# Fitting a minibinder to a phage tail assembly protein

How should a small helical protein cover a surface where oily and charged side chains sit side by side? Burying nonpolar groups is generally favorable, while taking water away from a charge has a cost that a well-placed partner must repay. This site on a phage tail assembly protein from Eubacteriales posed that problem for a 73-residue minibinder.

Target sequence: MENLKDMKQQETAVKEPIAEVPEEQEENKYLIKFRKPFVWEDNTYTEIDLSGLEDMSARDMIQVQRTMERSGSINVLPEMSLEYACIFASKATKMPVEFFQAMPPKEAIKIKNKITNFFYGED

Starting binder sequence: SMSPPEQERVKKLLELMDELVEEVKEVVGGKNEVVVERAKQLLRVAKENPDDPEVVEFFYGQLKKFFRLIKQQ

All structures and changes in binding described here were computed, and none was checked by experiment.

The binder faced the site with its second and third helices. The target offered a helical stretch from Ala58 to Glu69, a loop bearing Val76 and Leu77, and further helical residues at Pro78 to Met80, Phe119 and Tyr120. Each variant was built from and compared with the template, meaning the best design up to that point.

1. K65M replaced the binder's Lys65, on helix 3, which formed a salt bridge with target Glu69. Were the binder to take on this substitution, the predicted result would be a large loss of binding. Met65 made no lasting contact, and binder Gln62 stopped packing against target Gln65. Methionine has reach but no charge, and a new bridge from binder Glu54 to target Arg66 apparently could not compensate.

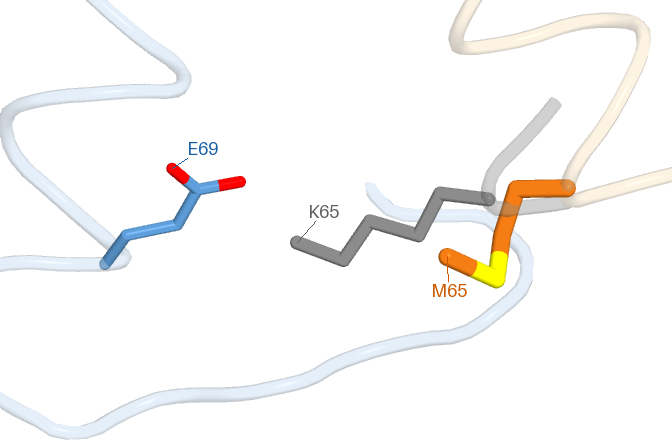
K65M beside target Glu69, with the old side chain in gray, the new one in orange and the target's residues in blue. Only one of the repeated predictions is pictured each time, with dashes for its possible hydrogen bonds; the description keeps to bonds found in a majority of the models.

2. Q62D changed a helix 3 glutamine that lay against target Gln65 and hydrogen-bonded to target Glu69. According to the prediction, this variant bound better than the template, and it became the new template. Asp62 hydrogen-bonded to target Gln65, but also sat near the like charges of target Glu69 and Glu79. These mixed contacts did not clearly explain the gain.

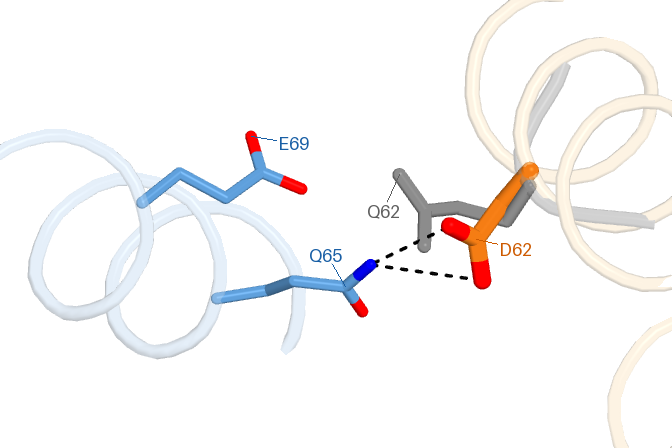
Q62D with target Gln65 and Glu69.

3. F59S removed a helix 3 phenylalanine that rested on target Met61 and Ile62. The substitution probably left the binder holding on far less tightly, by the computed comparison. Ser59 had no stable partner, and binder Val45 lost touch with target Met61. A small, polar serine likely left this nonpolar patch poorly covered.

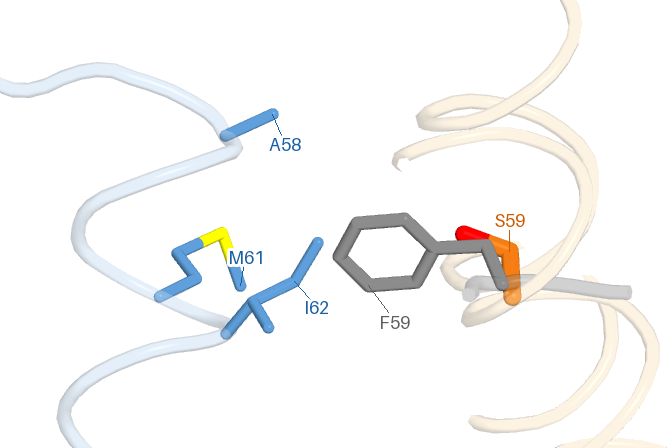
F59S with target Ala58, Met61 and Ile62.

4. D52L and F59D altered the binder's loop residue Asp52, salt-bridged to target Arg59, and its Phe59, which covered target Met61 and Ile62. Adding the pair was expected to make binding much weaker. No reliable bound arrangement emerged, so the new contacts were unknown. Losing a salt bridge and placing a charge against nonpolar side chains could both have contributed.

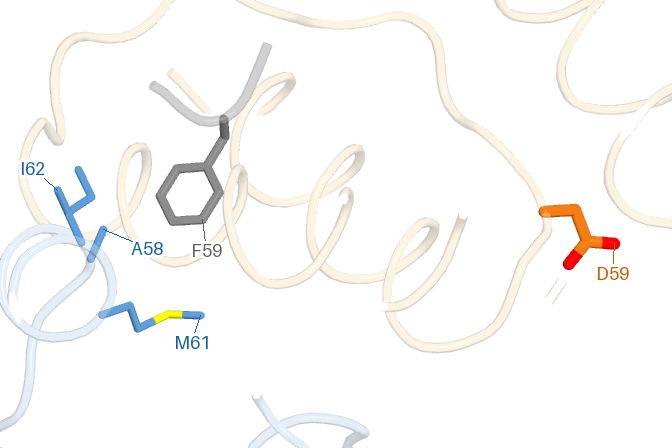
F59D with target Ala58, Met61 and Ile62, the variant overlaid on the earlier design's pose.

5. R38T and F59W came together. The binder's Arg38, on helix 2, lay along target Leu77, Pro78 and Tyr120 and paired with target Glu79, while its Phe59 sat on target Met61 and Ile62. Predicted binding worsened sharply. The complex could not be modelled with confidence. Threonine lacks arginine's length and charge, and tryptophan may have been too bulky, but the effects could not be separated.

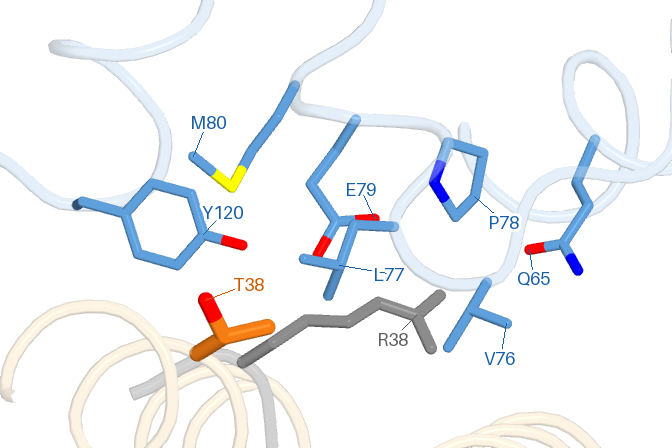
R38T with target Val76, Leu77, Pro78, Glu79 and Tyr120 among the surrounding residues.

6. E37K reversed the charge of a helix 2 glutamate that only grazed target Tyr120. With this substitution made, modelled binding stayed put, and the template was kept. Lys37 brushed target Tyr120 and Glu122 without forming a salt bridge, which suggested a position too peripheral for its charge to matter much.

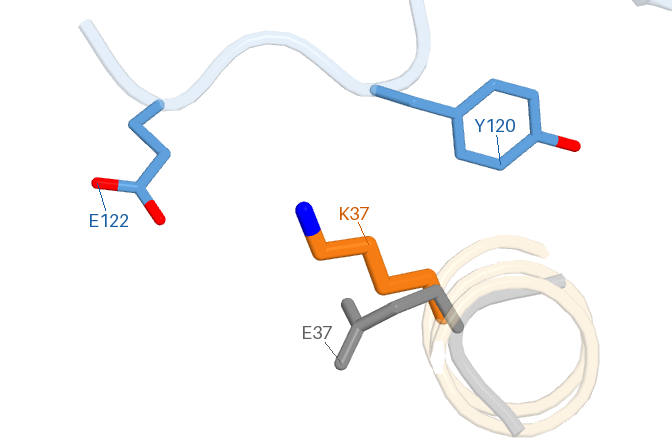
E37K with target Tyr120 and Glu122.

7. V35Y and P53L changed the binder's Val35 on helix 2 and Pro53 on helix 3, neither of which touched the target consistently. Were the binder to adopt both, the expected result would be improved binding, so both entered the template. Tyr35 settled against target Val76 and Leu77, while binder Phe66 gave up its contact with Leu77. Leu53 found no steady partner. The larger ring plausibly covered the target's nonpolar loop better, although neither substitution was tested alone.

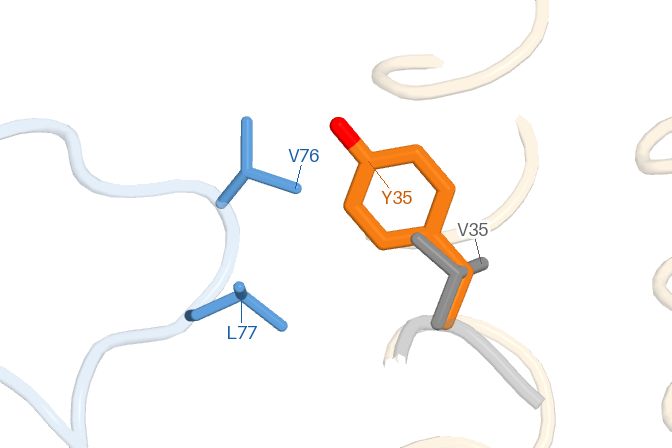
V35Y with target Val76 and Leu77.

8. F66L exchanged a helix 3 ring that leaned on target Val76 for a branched side chain. The prediction had this variant binding far worse than the template. Leu66 still met Val76, as did binder Leu69, and binder Arg38 gained a hydrogen bond to that valine's backbone. Binder Tyr35, however, lost its contact there. The phenylalanine may have organized the packing around the loop, though the contacts explained the size of the drop poorly.

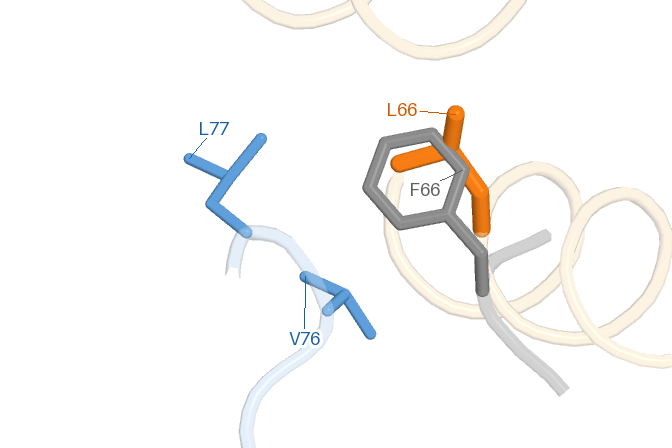
F66L with target Val76 and Leu77.

9. V34Y and R38I both fell on helix 2, where Val34 touched target Leu77 and Met80, and Arg38 spanned target Leu77, Pro78, Glu79 and Tyr120. Going by the computation, the pair probably left the binder attached much less tightly. No trustworthy placement on the target was found. Isoleucine could not supply the salt bridge and tyrosine might have crowded its neighbors, so either could have been responsible.

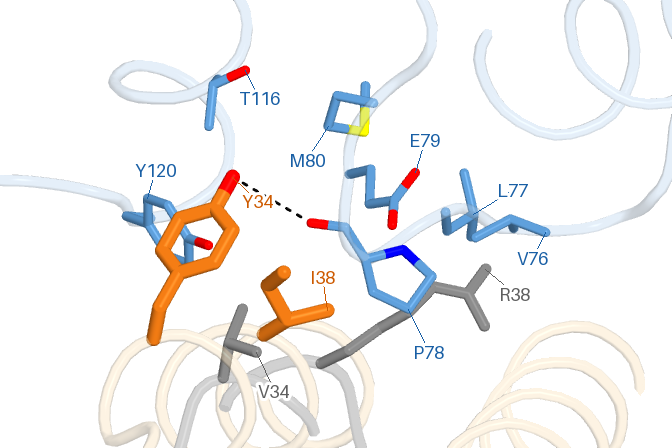
R38I and V34Y with target Val76 through Met80, Thr116 and Tyr120.

10. V34L and F58D changed the binder's Val34, next to target Leu77 and Met80, and its helix 3 Phe58, which stretched across target Ile62, Gln65 and Arg66. Adding them was predicted to weaken binding greatly. Leu34 kept the same partners. Asp58 still touched target Ile62, and both it and binder Asp62 formed salt bridges with target Arg66, which also came near the like charge of binder Lys65. Ion pairs may have been a poor trade for a broad ring, though Leu34 could have played a part.

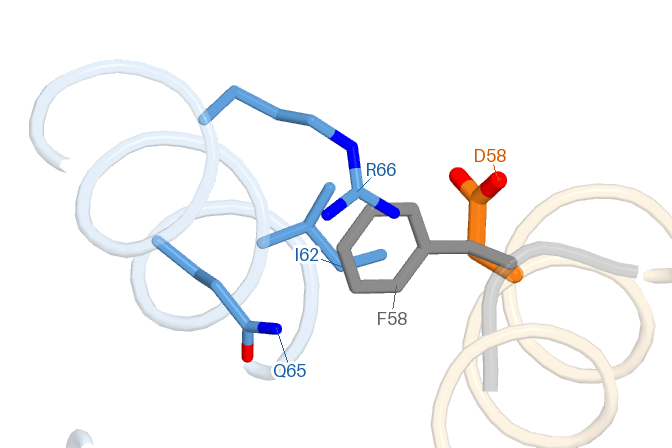
F58D with target Ile62, Gln65 and Arg66.

11. F59I and F66E replaced the binder's Phe59, against target Met61 and Ile62, and its Phe66, against target Val76. Computed binding worsened greatly. Ile59 made no persistent contact, Glu66 only skimmed Val76, and binder Val45 lost target Met61, although binder Leu69 reached Val76. Isoleucine seemed too short for its patch and glutamate too polar for the loop, but their shares of the loss were unclear.

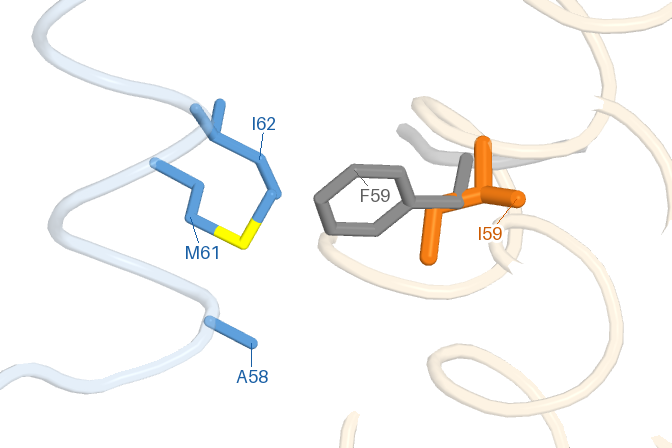
F59I with target Ala58, Met61 and Ile62.

12. Q41M replaced a helix 2 glutamine that rested against target Tyr120. With this substitution made, predicted binding went up, and the variant became the template. Met41 kept that contact and also reached target Glu79 and Phe119. A flexible, nonpolar side chain likely fitted against the aromatic rings better than a polar amide did.

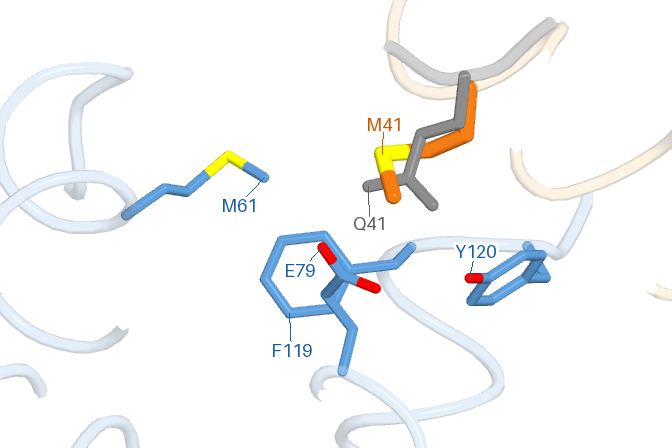
Q41M with target Met61, Glu79, Phe119 and Tyr120.

13. D62Q restored glutamine in place of binder Asp62, which hydrogen-bonded to target Gln65 and lay near target Glu69. Were the binder to take it back, the modelled result would be essentially no change in binding, so Asp62 stayed. Gln62 again packed against Gln65 and hydrogen-bonded to Glu69. Aspartate's earlier advantage may therefore have depended on the rest of the binder, which had since changed.

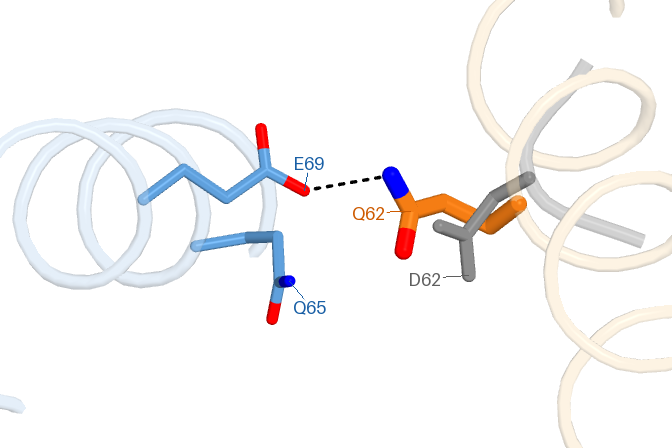
D62Q with target Gln65 and Glu69.

14. D51N neutralized a binder loop aspartate that had no regular contact with the target. According to the prediction, this variant bound about as well as the template, which was retained. Asn51 did not engage the target either, so the charge presumably had little role at the interface.

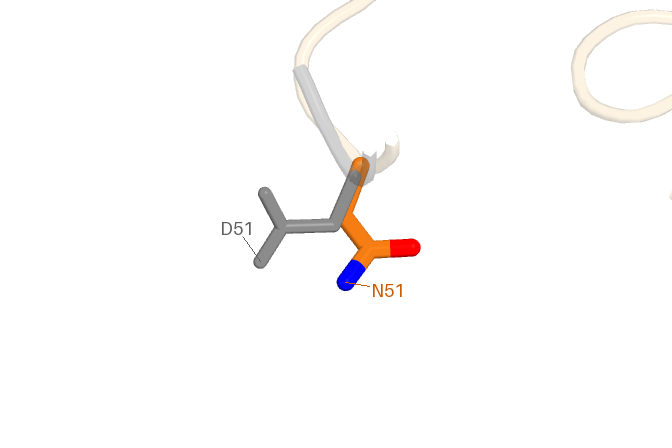
D51N, with no target residue near enough to be drawn.

15. M41R put a charged side chain where binder Met41 nestled against target Glu79, Phe119 and Tyr120. As modelled, it probably left the binder gripping less tightly. Arg41 touched Phe119 and hydrogen-bonded to its backbone, but binder Arg44 lost its own bond to that backbone, and no salt bridge to Glu79 appeared. Binder Glu37 lost target Tyr120, and binder Val34 traded target Met80 for that tyrosine. Arginine seemed to sacrifice nonpolar packing just to take over a neighbor's hydrogen bond.

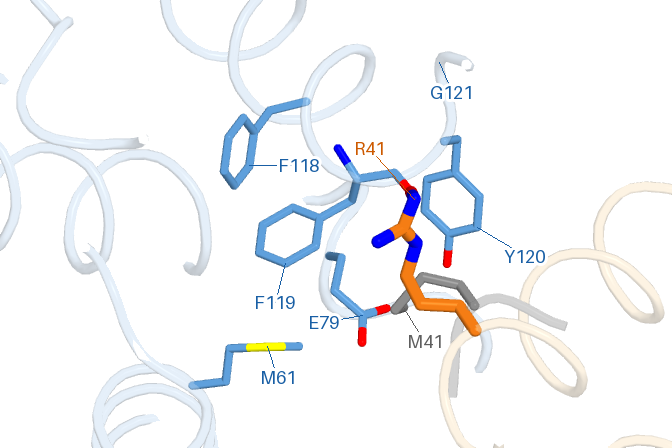
M41R with target Met61, Glu79 and Phe118 through Gly121.

16. Q73I changed the binder's C-terminal glutamine, which made only glancing contact with target Val76. Adding it was expected to make little difference to binding, and it was not carried forward. Ile73 touched the valine just as lightly, perhaps because a chain end is too mobile to hold a nonpolar group in place.

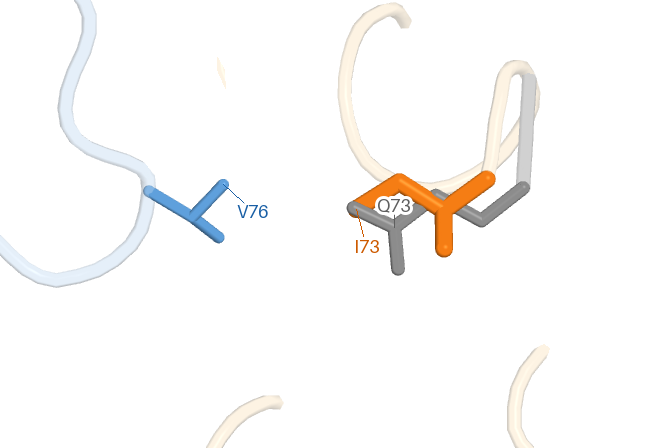
Q73I with target Val76.

17. R38S and F58I shortened the binder's Arg38, which met target Leu77, Pro78, Glu79 and Tyr120, and its Phe58, which lay on target Ile62 and Gln65. Predicted binding with the pair worsened steeply. Ser38 offered only a hydrogen bond to Glu79, and Ile58 reached only Ile62. Binder Asp62 also lost its hydrogen bond to Gln65, and nearby packing shifted. Both smaller side chains probably covered too little surface, though neither was isolated.

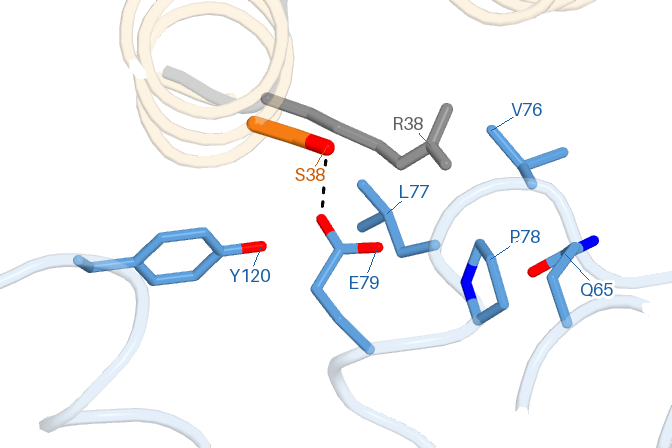
R38S with target Gln65, Val76 through Glu79, and Tyr120.

The best design overall was variant 12, which carried V35Y, Q41M, P53L and Q62D. It was predicted to bind far better than the starting design, and its interface was modelled with confidence.

Final binder sequence: SMSPPEQERVKKLLELMDELVEEVKEVVGGKNEVYVERAKMLLRVAKENPDDLEVVEFFYGDLKKFFRLIKQQ

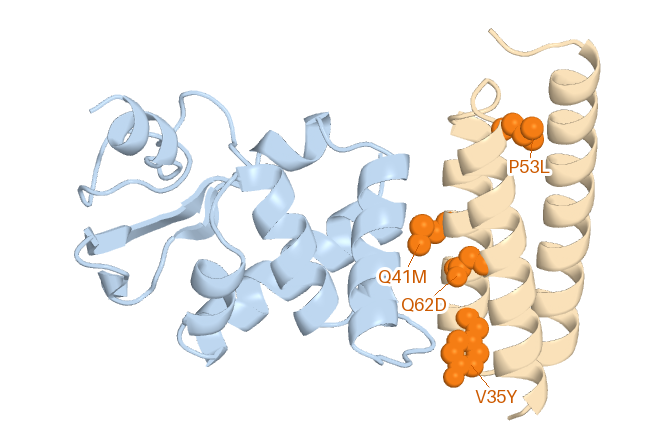
The final complex, with the target in pale blue, the binder in pale orange and the side chains that differ from the start as orange spheres.

For this target, the predictions favored broad nonpolar coverage flanked by matched charges. On binder helix 3, that meant Phe59 over target Met61 and Ile62, Phe66 against target Val76, and a positive Lys65 opposite target Glu69. On helix 2, they favored a flexible, nonpolar Met41 beside target Phe119 and Tyr120. Single substitutions supported each of these choices.

With less certainty, because the evidence came from pairs, they favored an aromatic binder Tyr35 on the target's loop, Phe58 across target Ile62 and Gln65, and a long, positive Arg38 reaching target Glu79. The binder's acidic Asp52 and Glu54 remained paired with target Arg59. Binder position 62 ultimately accepted aspartate or glutamine, and the substitutions at 37, 51 and 73 mattered little. The predictions argued against shrinking the interface rings, putting polar or charged groups on nonpolar patches, and giving up the salt bridges to target Glu69 and Glu79.